Engineer: The target is an Hpt domain-containing protein from Thiomicrospira, possibly just one domain of it: MSQILDYDNLNMLKDVIGDDLKAILKSFNEITPQLIGQLAQAINQQNAPEVRHHAHTLKGSAANVGAIELPALCYELENMGQAGELKGAEAIFSQIQTSYANLASAVNDYINTEL

The starting binder is a nanobody, numbered sequentially along its chain: QVQLVESGGGLVQAGGSLRLSCAASGRIDSSYVIGWFRQAPGKERDIVAAISWGSSRTYYADSVKGRFTISRDNAKNTVYLQMNSLKPEDTAVYYCNARRVLRNGLSGENSWGQGTQVTVSS

Computed backbone of the complex, before any changes:
């Protein structure tokens, strides 16, 4: 099933870290557009090491807040960067942008309804 | 980088008890959440219980509330899962997970142990 967000993960975090979760999720949504912008620049410049680096960071951040789809897309781009082969990277990046837009909305909804 | 070793699994009759241990090597601080997950054959890995290293706040899946207790021993760098009133549906491989939750929303460490088998016979 293609869910955006692992709510069992978030509900567990709500119970174990309490009020800090709201701040962490807000920070994720505030910082992630900058990470996506850096990834876009790296792709535009054909800078494979930077593509690998930023894709890796975004993969970890997204997984950490419980995203399901976005980390897999980031992993694909990370592998392209590792291999030094960026043909097709813009197509994966477009999917990342869409996935993040949906994720950001789901994260905001979680903050507003559960926290 | 934290390494995790589970122990304490085994075969037990329904209604019985087991205590799982998750020994961590490496640095663990207040930003870590330690969890127990389980995976039955053909199923996805599910959260069972979790504990914040800093605050000792806990989480339990509905299926184990009142029967399982998670606890920690900072001196031994170890997390325990006391499993009471075991049922056949608790049969699974149990995994320990250490996750570092960073305030800035960026990635933290996410480490898994090798797993320990728990089998509950009827």
């Amino acid at each position: 099933m293609s869910q955006i967000l692992d709510y069992d993960n978030l509900n567990m975090l709500k119970d174990v870290i309490g009020d800090d979760l709201k701040a962490i999720l807000k920070s994720f949504n505030e910082i992630t557009p900058q990470l996506i912008g850096q990834l876009a620049q790296a792709i535009n410049q054909q800078n494979a090491p930077e593509v690998r680096h930023h894709a890796h960071t975004l993969k970890g951040s997204a997984a950490n807040v419980g995203a399901i789809e976005l980390p897999a897309l980031c992993y694909e781009l990370e592998n392209m960067g590792q291999a030094g082969e960026l043909k097709g990277a813009e197509a994966i990046f477009s999917q990342i942008q869409t996935s993040y837009a949906n994720l950001a909305s789901a994260v905001n909804d979680y903050i507003n309804t559960e926290l | 980088q934290v390494q995790l070793v589970e122990s304490g699994g085994g075969l037990v009759q329904a209604g019985g008890s087991l205590r799982l241990s998750c020994a961590a090597s490496g640095r663990i601080d207040s930003s870590y959440v330690i969890g127990w997950f389980r995976q039955a054959p053909g199923k996805e890995r599910d959260i069972v219980a979790a504990i914040s290293w800093g605050s000792s706040r806990t989480y339990y899946a509905d299926s184990v509330k009142g029967r399982f207790t998670i606890s920690r021993d900072n001196a031994k760098n170890t997390v325990y899962l006391q499993m009471n009133s075991l049922k056949p549906e608790d049969t699974a491989v149990y995994y320990c997970n250490a996750r570092r939750v960073l305030r800035n929303g960026l990635s933290g460490e996410n480490s898994w142990g090798q797993g320990t088998q728990v089998t509950v016979s009827s």

Where does it sit?

Analyst: On a mostly helical surface. The binder's CDR1 and CDR2, with framework Ile47, gather around target Met12, Asp15 and Val16, while CDR3 reaches target Asn9 and Gly60. Every structure and binding effect described here is predicted by computation, not measured.

Engineer: What comes of I51M in CDR2 with V101I and G105L in CDR3?

Analyst: The calculation favors this variant, which becomes the running best. Leu105 packs against target Ile24 and Phe28, which glycine only grazed, while Met51 and Ile101 remain marginal contacts. Binder Asn110 gains a hydrogen bond to target Asn64, and binder Ser107 leaves target Gly60. Covering hydrophobic surface plausibly helps, but no substitution can be credited alone.

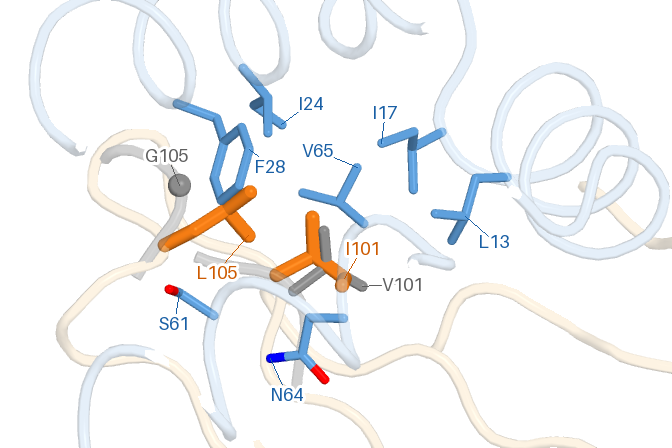
G105L and V101I near target Leu13, Ile24 and Phe28, with old side chains gray, new ones orange and target residues blue. The close-ups each come from a single predicted structure, whose polar contacts are dashed; the discussion ignores those that don't recur across predictions.

Engineer: And G108S, in CDR3?

Analyst: It is computed to be neutral, so the running best stands. Glycine skimmed target Asn64; serine rests on target Gly60, but binder Ser52 loses its packing on target Val16. The changes may offset each other.

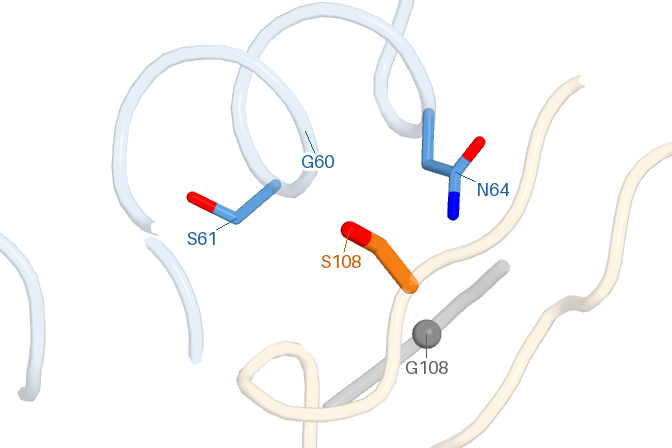
G108S beside target Gly60, Ser61 and Asn64.

Engineer: What about V33L in CDR1?

Analyst: It is disfavored by the calculation. Leucine keeps valine's contact with target Val16 and adds Ile17, which binder Ile101 now also meets. The added contacts don't explain the loss; perhaps the shorter valine simply fits better.

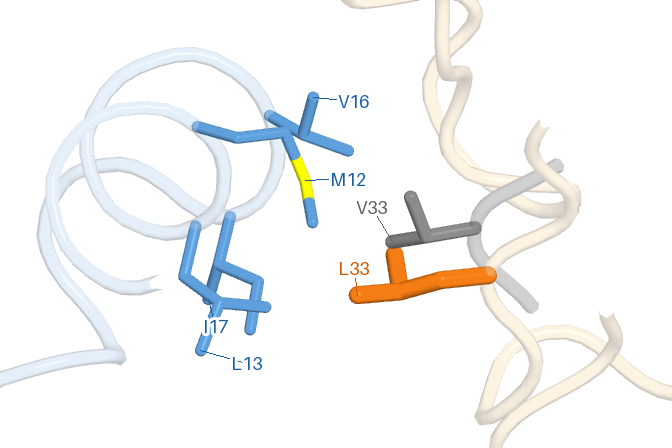
V33L with target Met12, Leu13, Val16 and Ile17.

Engineer: How does Y59N in CDR2 fare?

Analyst: It is computed to be favorable and joins the running best. Asparagine keeps tyrosine's packing on target Met12 and Asp15 and adds a hydrogen bond to Asp15, a natural partner for an amide. Binder Val33, Phe37 and Ile47 also gain contact with target Leu13, Asn9 and Asp8, respectively, suggesting that the smaller residue lets this face settle closer.

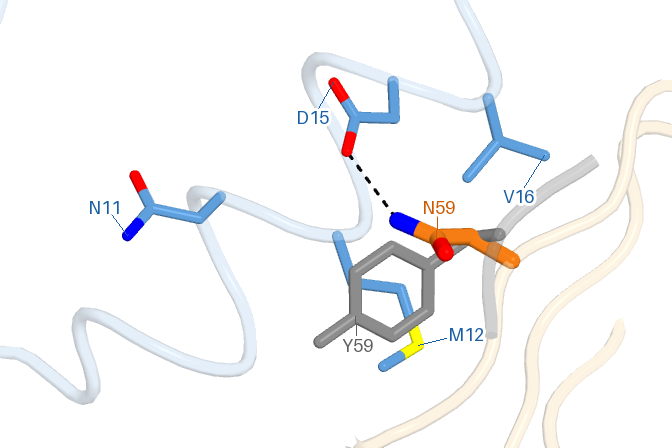
Y59N near target Met12 and Asp15.

Engineer: Take N110W, in CDR3.

Analyst: The calculation strongly disfavors it. Like asparagine, tryptophan packs on and hydrogen-bonds to target Asn64, and it adds Ala63. However, binder Arg99 loses its packing and backbone bond at Asn64, and binder Phe37 leaves target Asn9. The large ring may displace its neighbors.

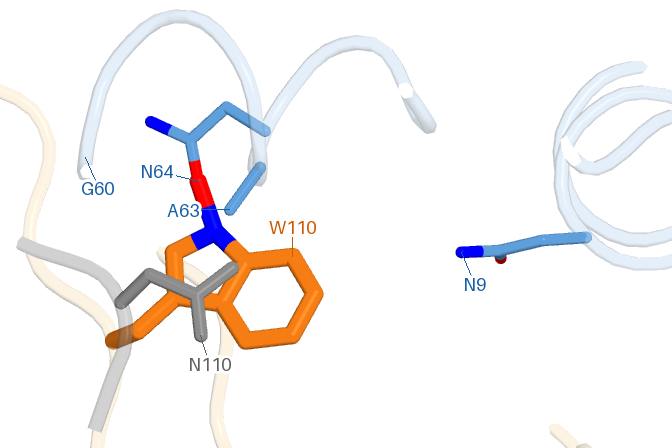
N110W next to target Ala63 and Asn64.

Engineer: And N110M?

Analyst: Methionine is computed to be unfavorable, though less so than tryptophan. It lies against target Ala63 and Asn64 without asparagine's hydrogen bond. Binder Arg100's backbone bond to Asn64 goes too, as does binder Phe37's contact with target Asn9. Both results suggest that a compact amide best preserves this polar network.

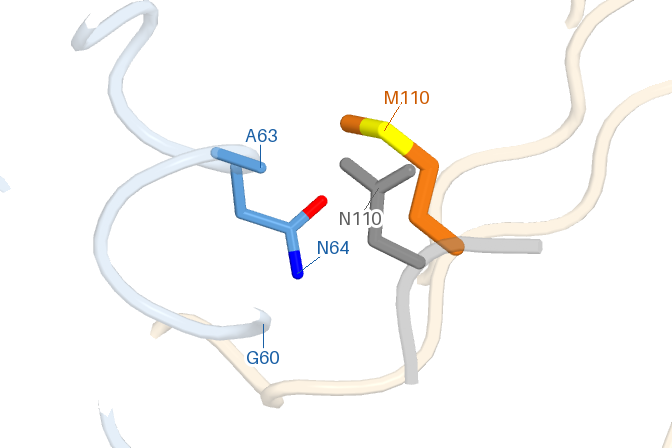
N110M alongside target Gly60, Ala63 and Asn64.

Engineer: What does R57Q do in CDR2?

Analyst: The computed outcome is essentially unchanged, and arginine stays. Glutamine still packs on target Val16 but drops arginine's hydrogen bond to the backbone of target Asp15, so that bond seems dispensable.

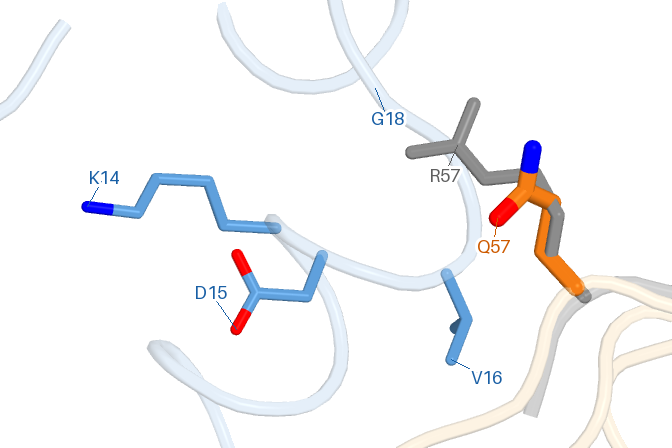
R57Q by target Asp15 and Val16.

Engineer: And R100Y in CDR3?

Analyst: It is neither favored nor disfavored, and is not kept. This position bonds to target Asn64 through its own backbone, which tyrosine does equally well. Binder Leu102 picks up target Ile17 without evident benefit.

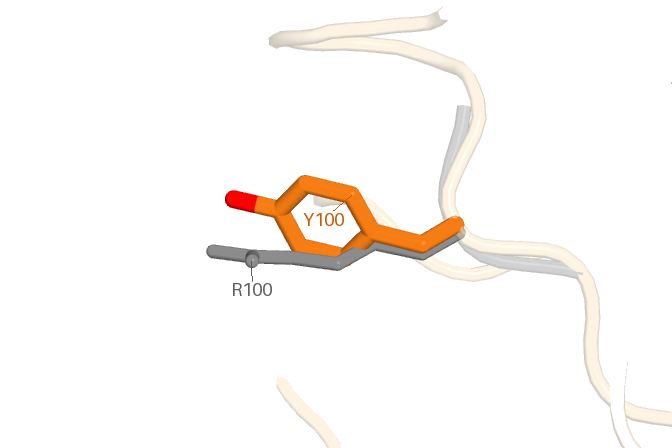
R100Y, with no target residue close enough to draw.

Engineer: What happens with G108Y?

Analyst: This substitution is disfavored. Where glycine brushed target Asn64, tyrosine lies on target His56 and Gly60, and binder Arg57 gains target Ile17. Those contacts don't account for the result. Since serine is tolerated, the ring's bulk may strain the loop.

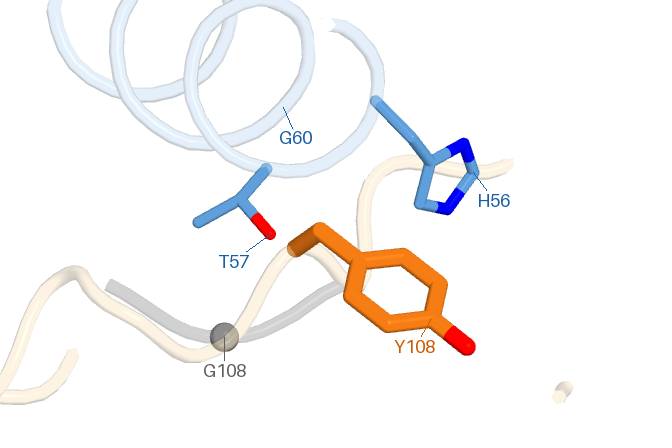
G108Y near target His56, Thr57 and Gly60.

Engineer: How about R57T?

Analyst: The calculation is indifferent, leaving the running best as it is. Threonine, like glutamine, keeps contact with target Val16 and gives up the bond to target Asp15's backbone.

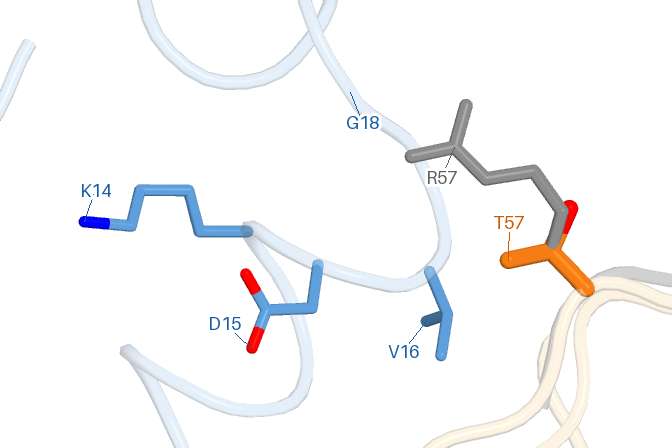
R57T beside target Asp15 and Val16.

Engineer: Suppose R99Q, R100N and G108S come together in CDR3.

Analyst: That variant is computed to be highly unfavorable. Binder Arg99 hydrogen-bonded to target Asn9 and the backbone of Asn64; glutamine hardly reaches the target. Asn100 loses its backbone bond to target Asn64, and binder Phe37 leaves Asn9. New bonds from Ser108 to target Ser61 and Asn64, and extra packing by binder Leu102 and Leu105, do not compensate. Losing Arg99's bridge is a plausible cause, though it is not isolated.

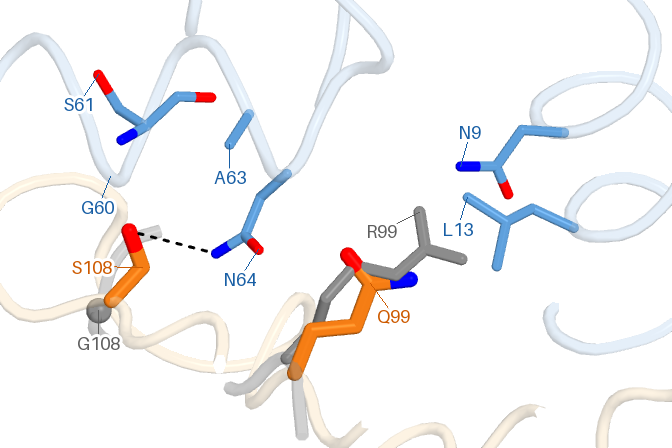
R99Q and G108S with target Asn9, Ser61 and Asn64.

Engineer: And R57S?

Analyst: It comes out level in the calculation and is not adopted. Even serine touches target Val16, again without the bond to target Asp15. Neither length nor positive charge appears necessary here.

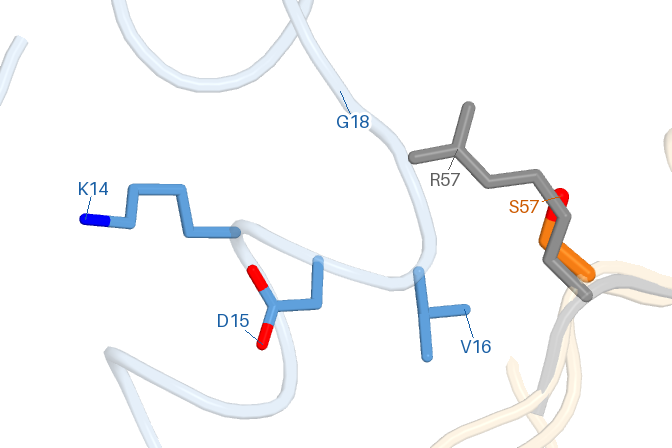
R57S close to target Asp15 and Val16.

Engineer: What of S107N in CDR3?

Analyst: It makes no appreciable computed difference, so serine remains. Neither residue holds a persistent target contact in this comparison, which fits the result.

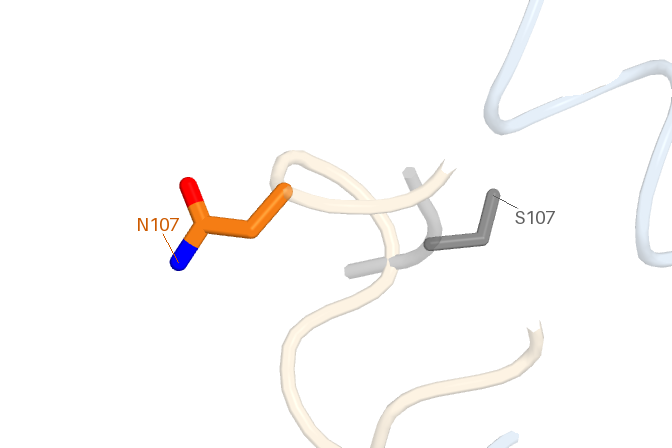
S107N, with the old binder laid onto the new pose and no target residue near enough to draw.

Engineer: And R57W?

Analyst: It is heavily disfavored by the calculation. Arginine sat against target Val16 and bonded to Asp15's backbone, but with tryptophan no reliable binding arrangement emerges, so there are no new contacts to read. A position that accepts several polar residues may lack room for a broad, rigid ring.

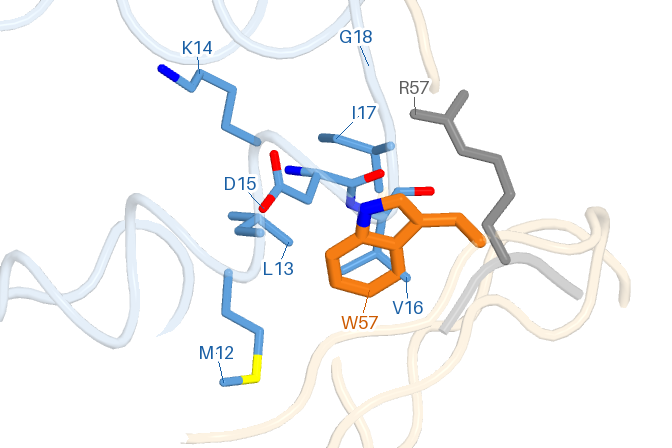
R57W near target Asp15 and Val16, with the variant laid onto the earlier design's pose.

Engineer: Where does S52L in CDR2 land?

Analyst: About even with the running best in the calculation, and it is not carried forward. Serine packed on target Val16, whereas leucine only grazes Val16 and Ile17, and binder Phe37 loses target Asn9. A more hydrophobic side chain need not pack better.

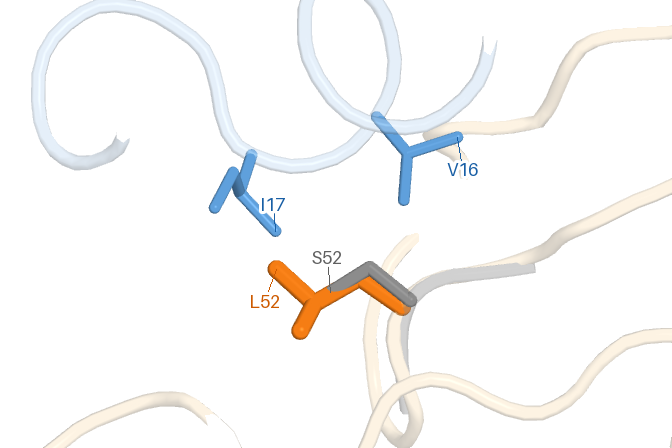
S52L by target Val16 and Ile17.

Engineer: Consider N59Y, R99L and N110D together.

Analyst: The combination is strongly disfavored. Tyr59 touches target Asn11, Met12 and Asp15 but loses the Asp15 hydrogen bond. Leu99 keeps packing on target Asn64 but cannot make arginine's bonds, and Asp110 scarcely meets Asn64. Binder Val33, Phe37 and Ile47 lose contacts too, although binder Leu106 gains some. The lost polar pairings probably matter, but their shares cannot be separated.

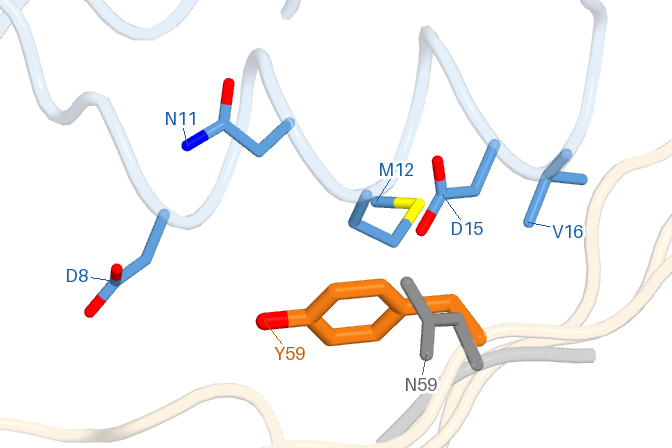
N59Y among target Asn11, Met12 and Asp15.

Engineer: What about Y32H in CDR1?

Analyst: It is favored by the calculation and enters the running best. Neither tyrosine nor histidine contacts the target consistently, yet binder Ser107 gains a backbone hydrogen bond to target Asn64. The effect is presumably indirect, perhaps through loop shape; the contacts show no mechanism.

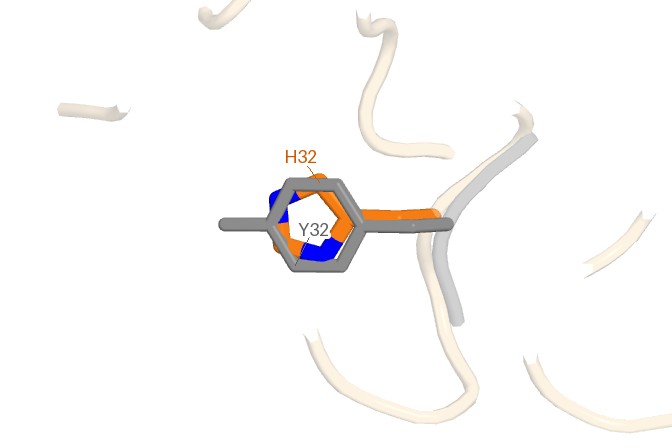
Y32H, with no target residue within drawing range.

Engineer: And S52H with N59Y and G108S?

Analyst: This variant is computed to be much less favorable. His52 adds target Ile17 to serine's Val16 contact, Ser108 stays peripheral, and Tyr59 again gives up the bond to target Asp15. Despite gains elsewhere, binder Val33 leaves target Leu13, and binder Phe37 and Ile47 leave target Asn9. That agrees with the earlier preference for Asn59, though the other substitutions may contribute.

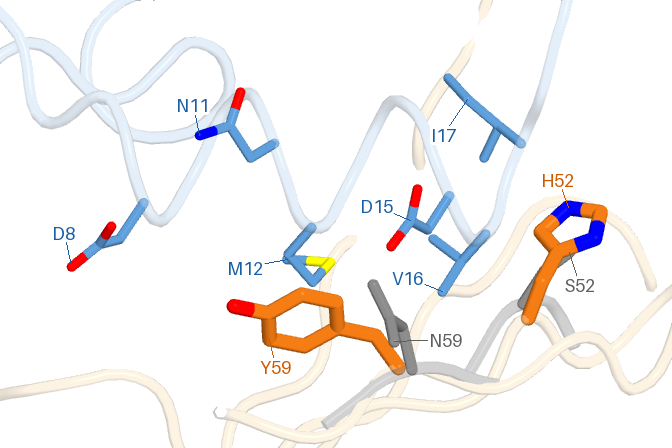
N59Y and S52H near target Met12, Asp15, Val16 and Ile17.

Engineer: What do V33T, R99D and I101F give?

Analyst: The calculation disfavors them sharply and finds no trustworthy placement for the binder. Val33 had packed on target Leu13 and Val16, Ile101 on target Leu13 and Ile24, and Arg99 had linked target Asn9 and Asn64. Added polarity, reversed charge or extra bulk could each be responsible.

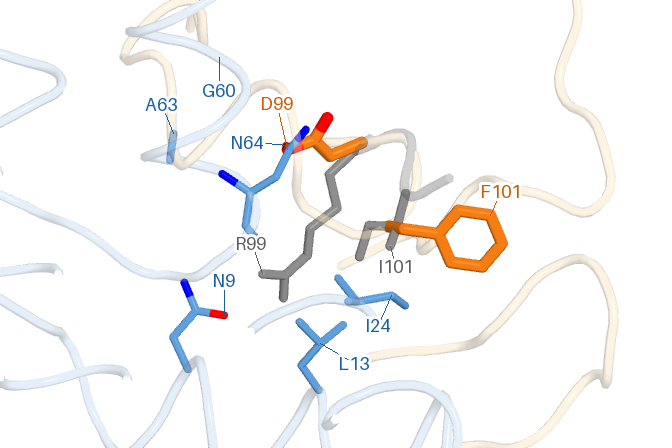
I101F and R99D near target Asn9, Leu13, Ile24 and Asn64, with the variant laid onto the earlier design's pose.

Engineer: Which design is best overall?

Analyst: The one carrying Y32H, I51M, Y59N, V101I and G105L. It is strongly favored over the start, with a confidently predicted interface: QVQLVESGGGLVQAGGSLRLSCAASGRIDSSHVIGWFRQAPGKERDIVAAMSWGSSRTNYADSVKGRFTISRDNAKNTVYLQMNSLKPEDTAVYYCNARRILRNLLSGENSWGQGTQVTVSS

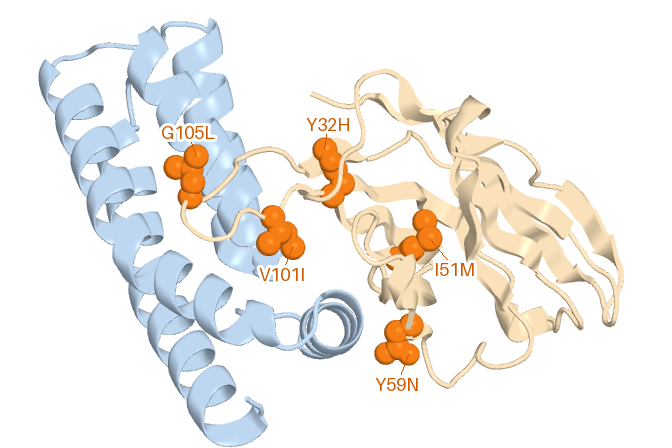
The whole final complex, with the target pale blue, the binder pale orange and side chains that differ from the start as orange spheres.

Engineer: So what does this target want from a binder?

Analyst: The predictions favor aliphatic cover for its hydrophobic surface: binder Val33 on target Leu13 and Val16, Ile47 and Ala50 on Met12, Ile101 on Leu13 and Ile24, and Leu106 on Phe28 and Ile31. Leu105 belongs to a favored combination, though its early packing is no longer prominent.

They also favor well-placed polar partners: binder Asn59 for target Asp15, Arg99 spanning target Asn9 and Asn64, and Asn110 with the CDR3 backbone around Asn64. Binder Arg103 forms a salt bridge with target Asp20, whose value is untested. Binder position 57 accepts several polar residues, and 100 and 107 each tolerate a replacement.

The predictions argue against large rings at binder positions 57, 59, 108 and 110, methionine at 110 and leucine at 33. Every variant replacing Arg99 is strongly disfavored, though always alongside other substitutions. Extra contact is a poor guide here; preserving the network around target Asn9, Asp15 and Asn64 appears to matter more.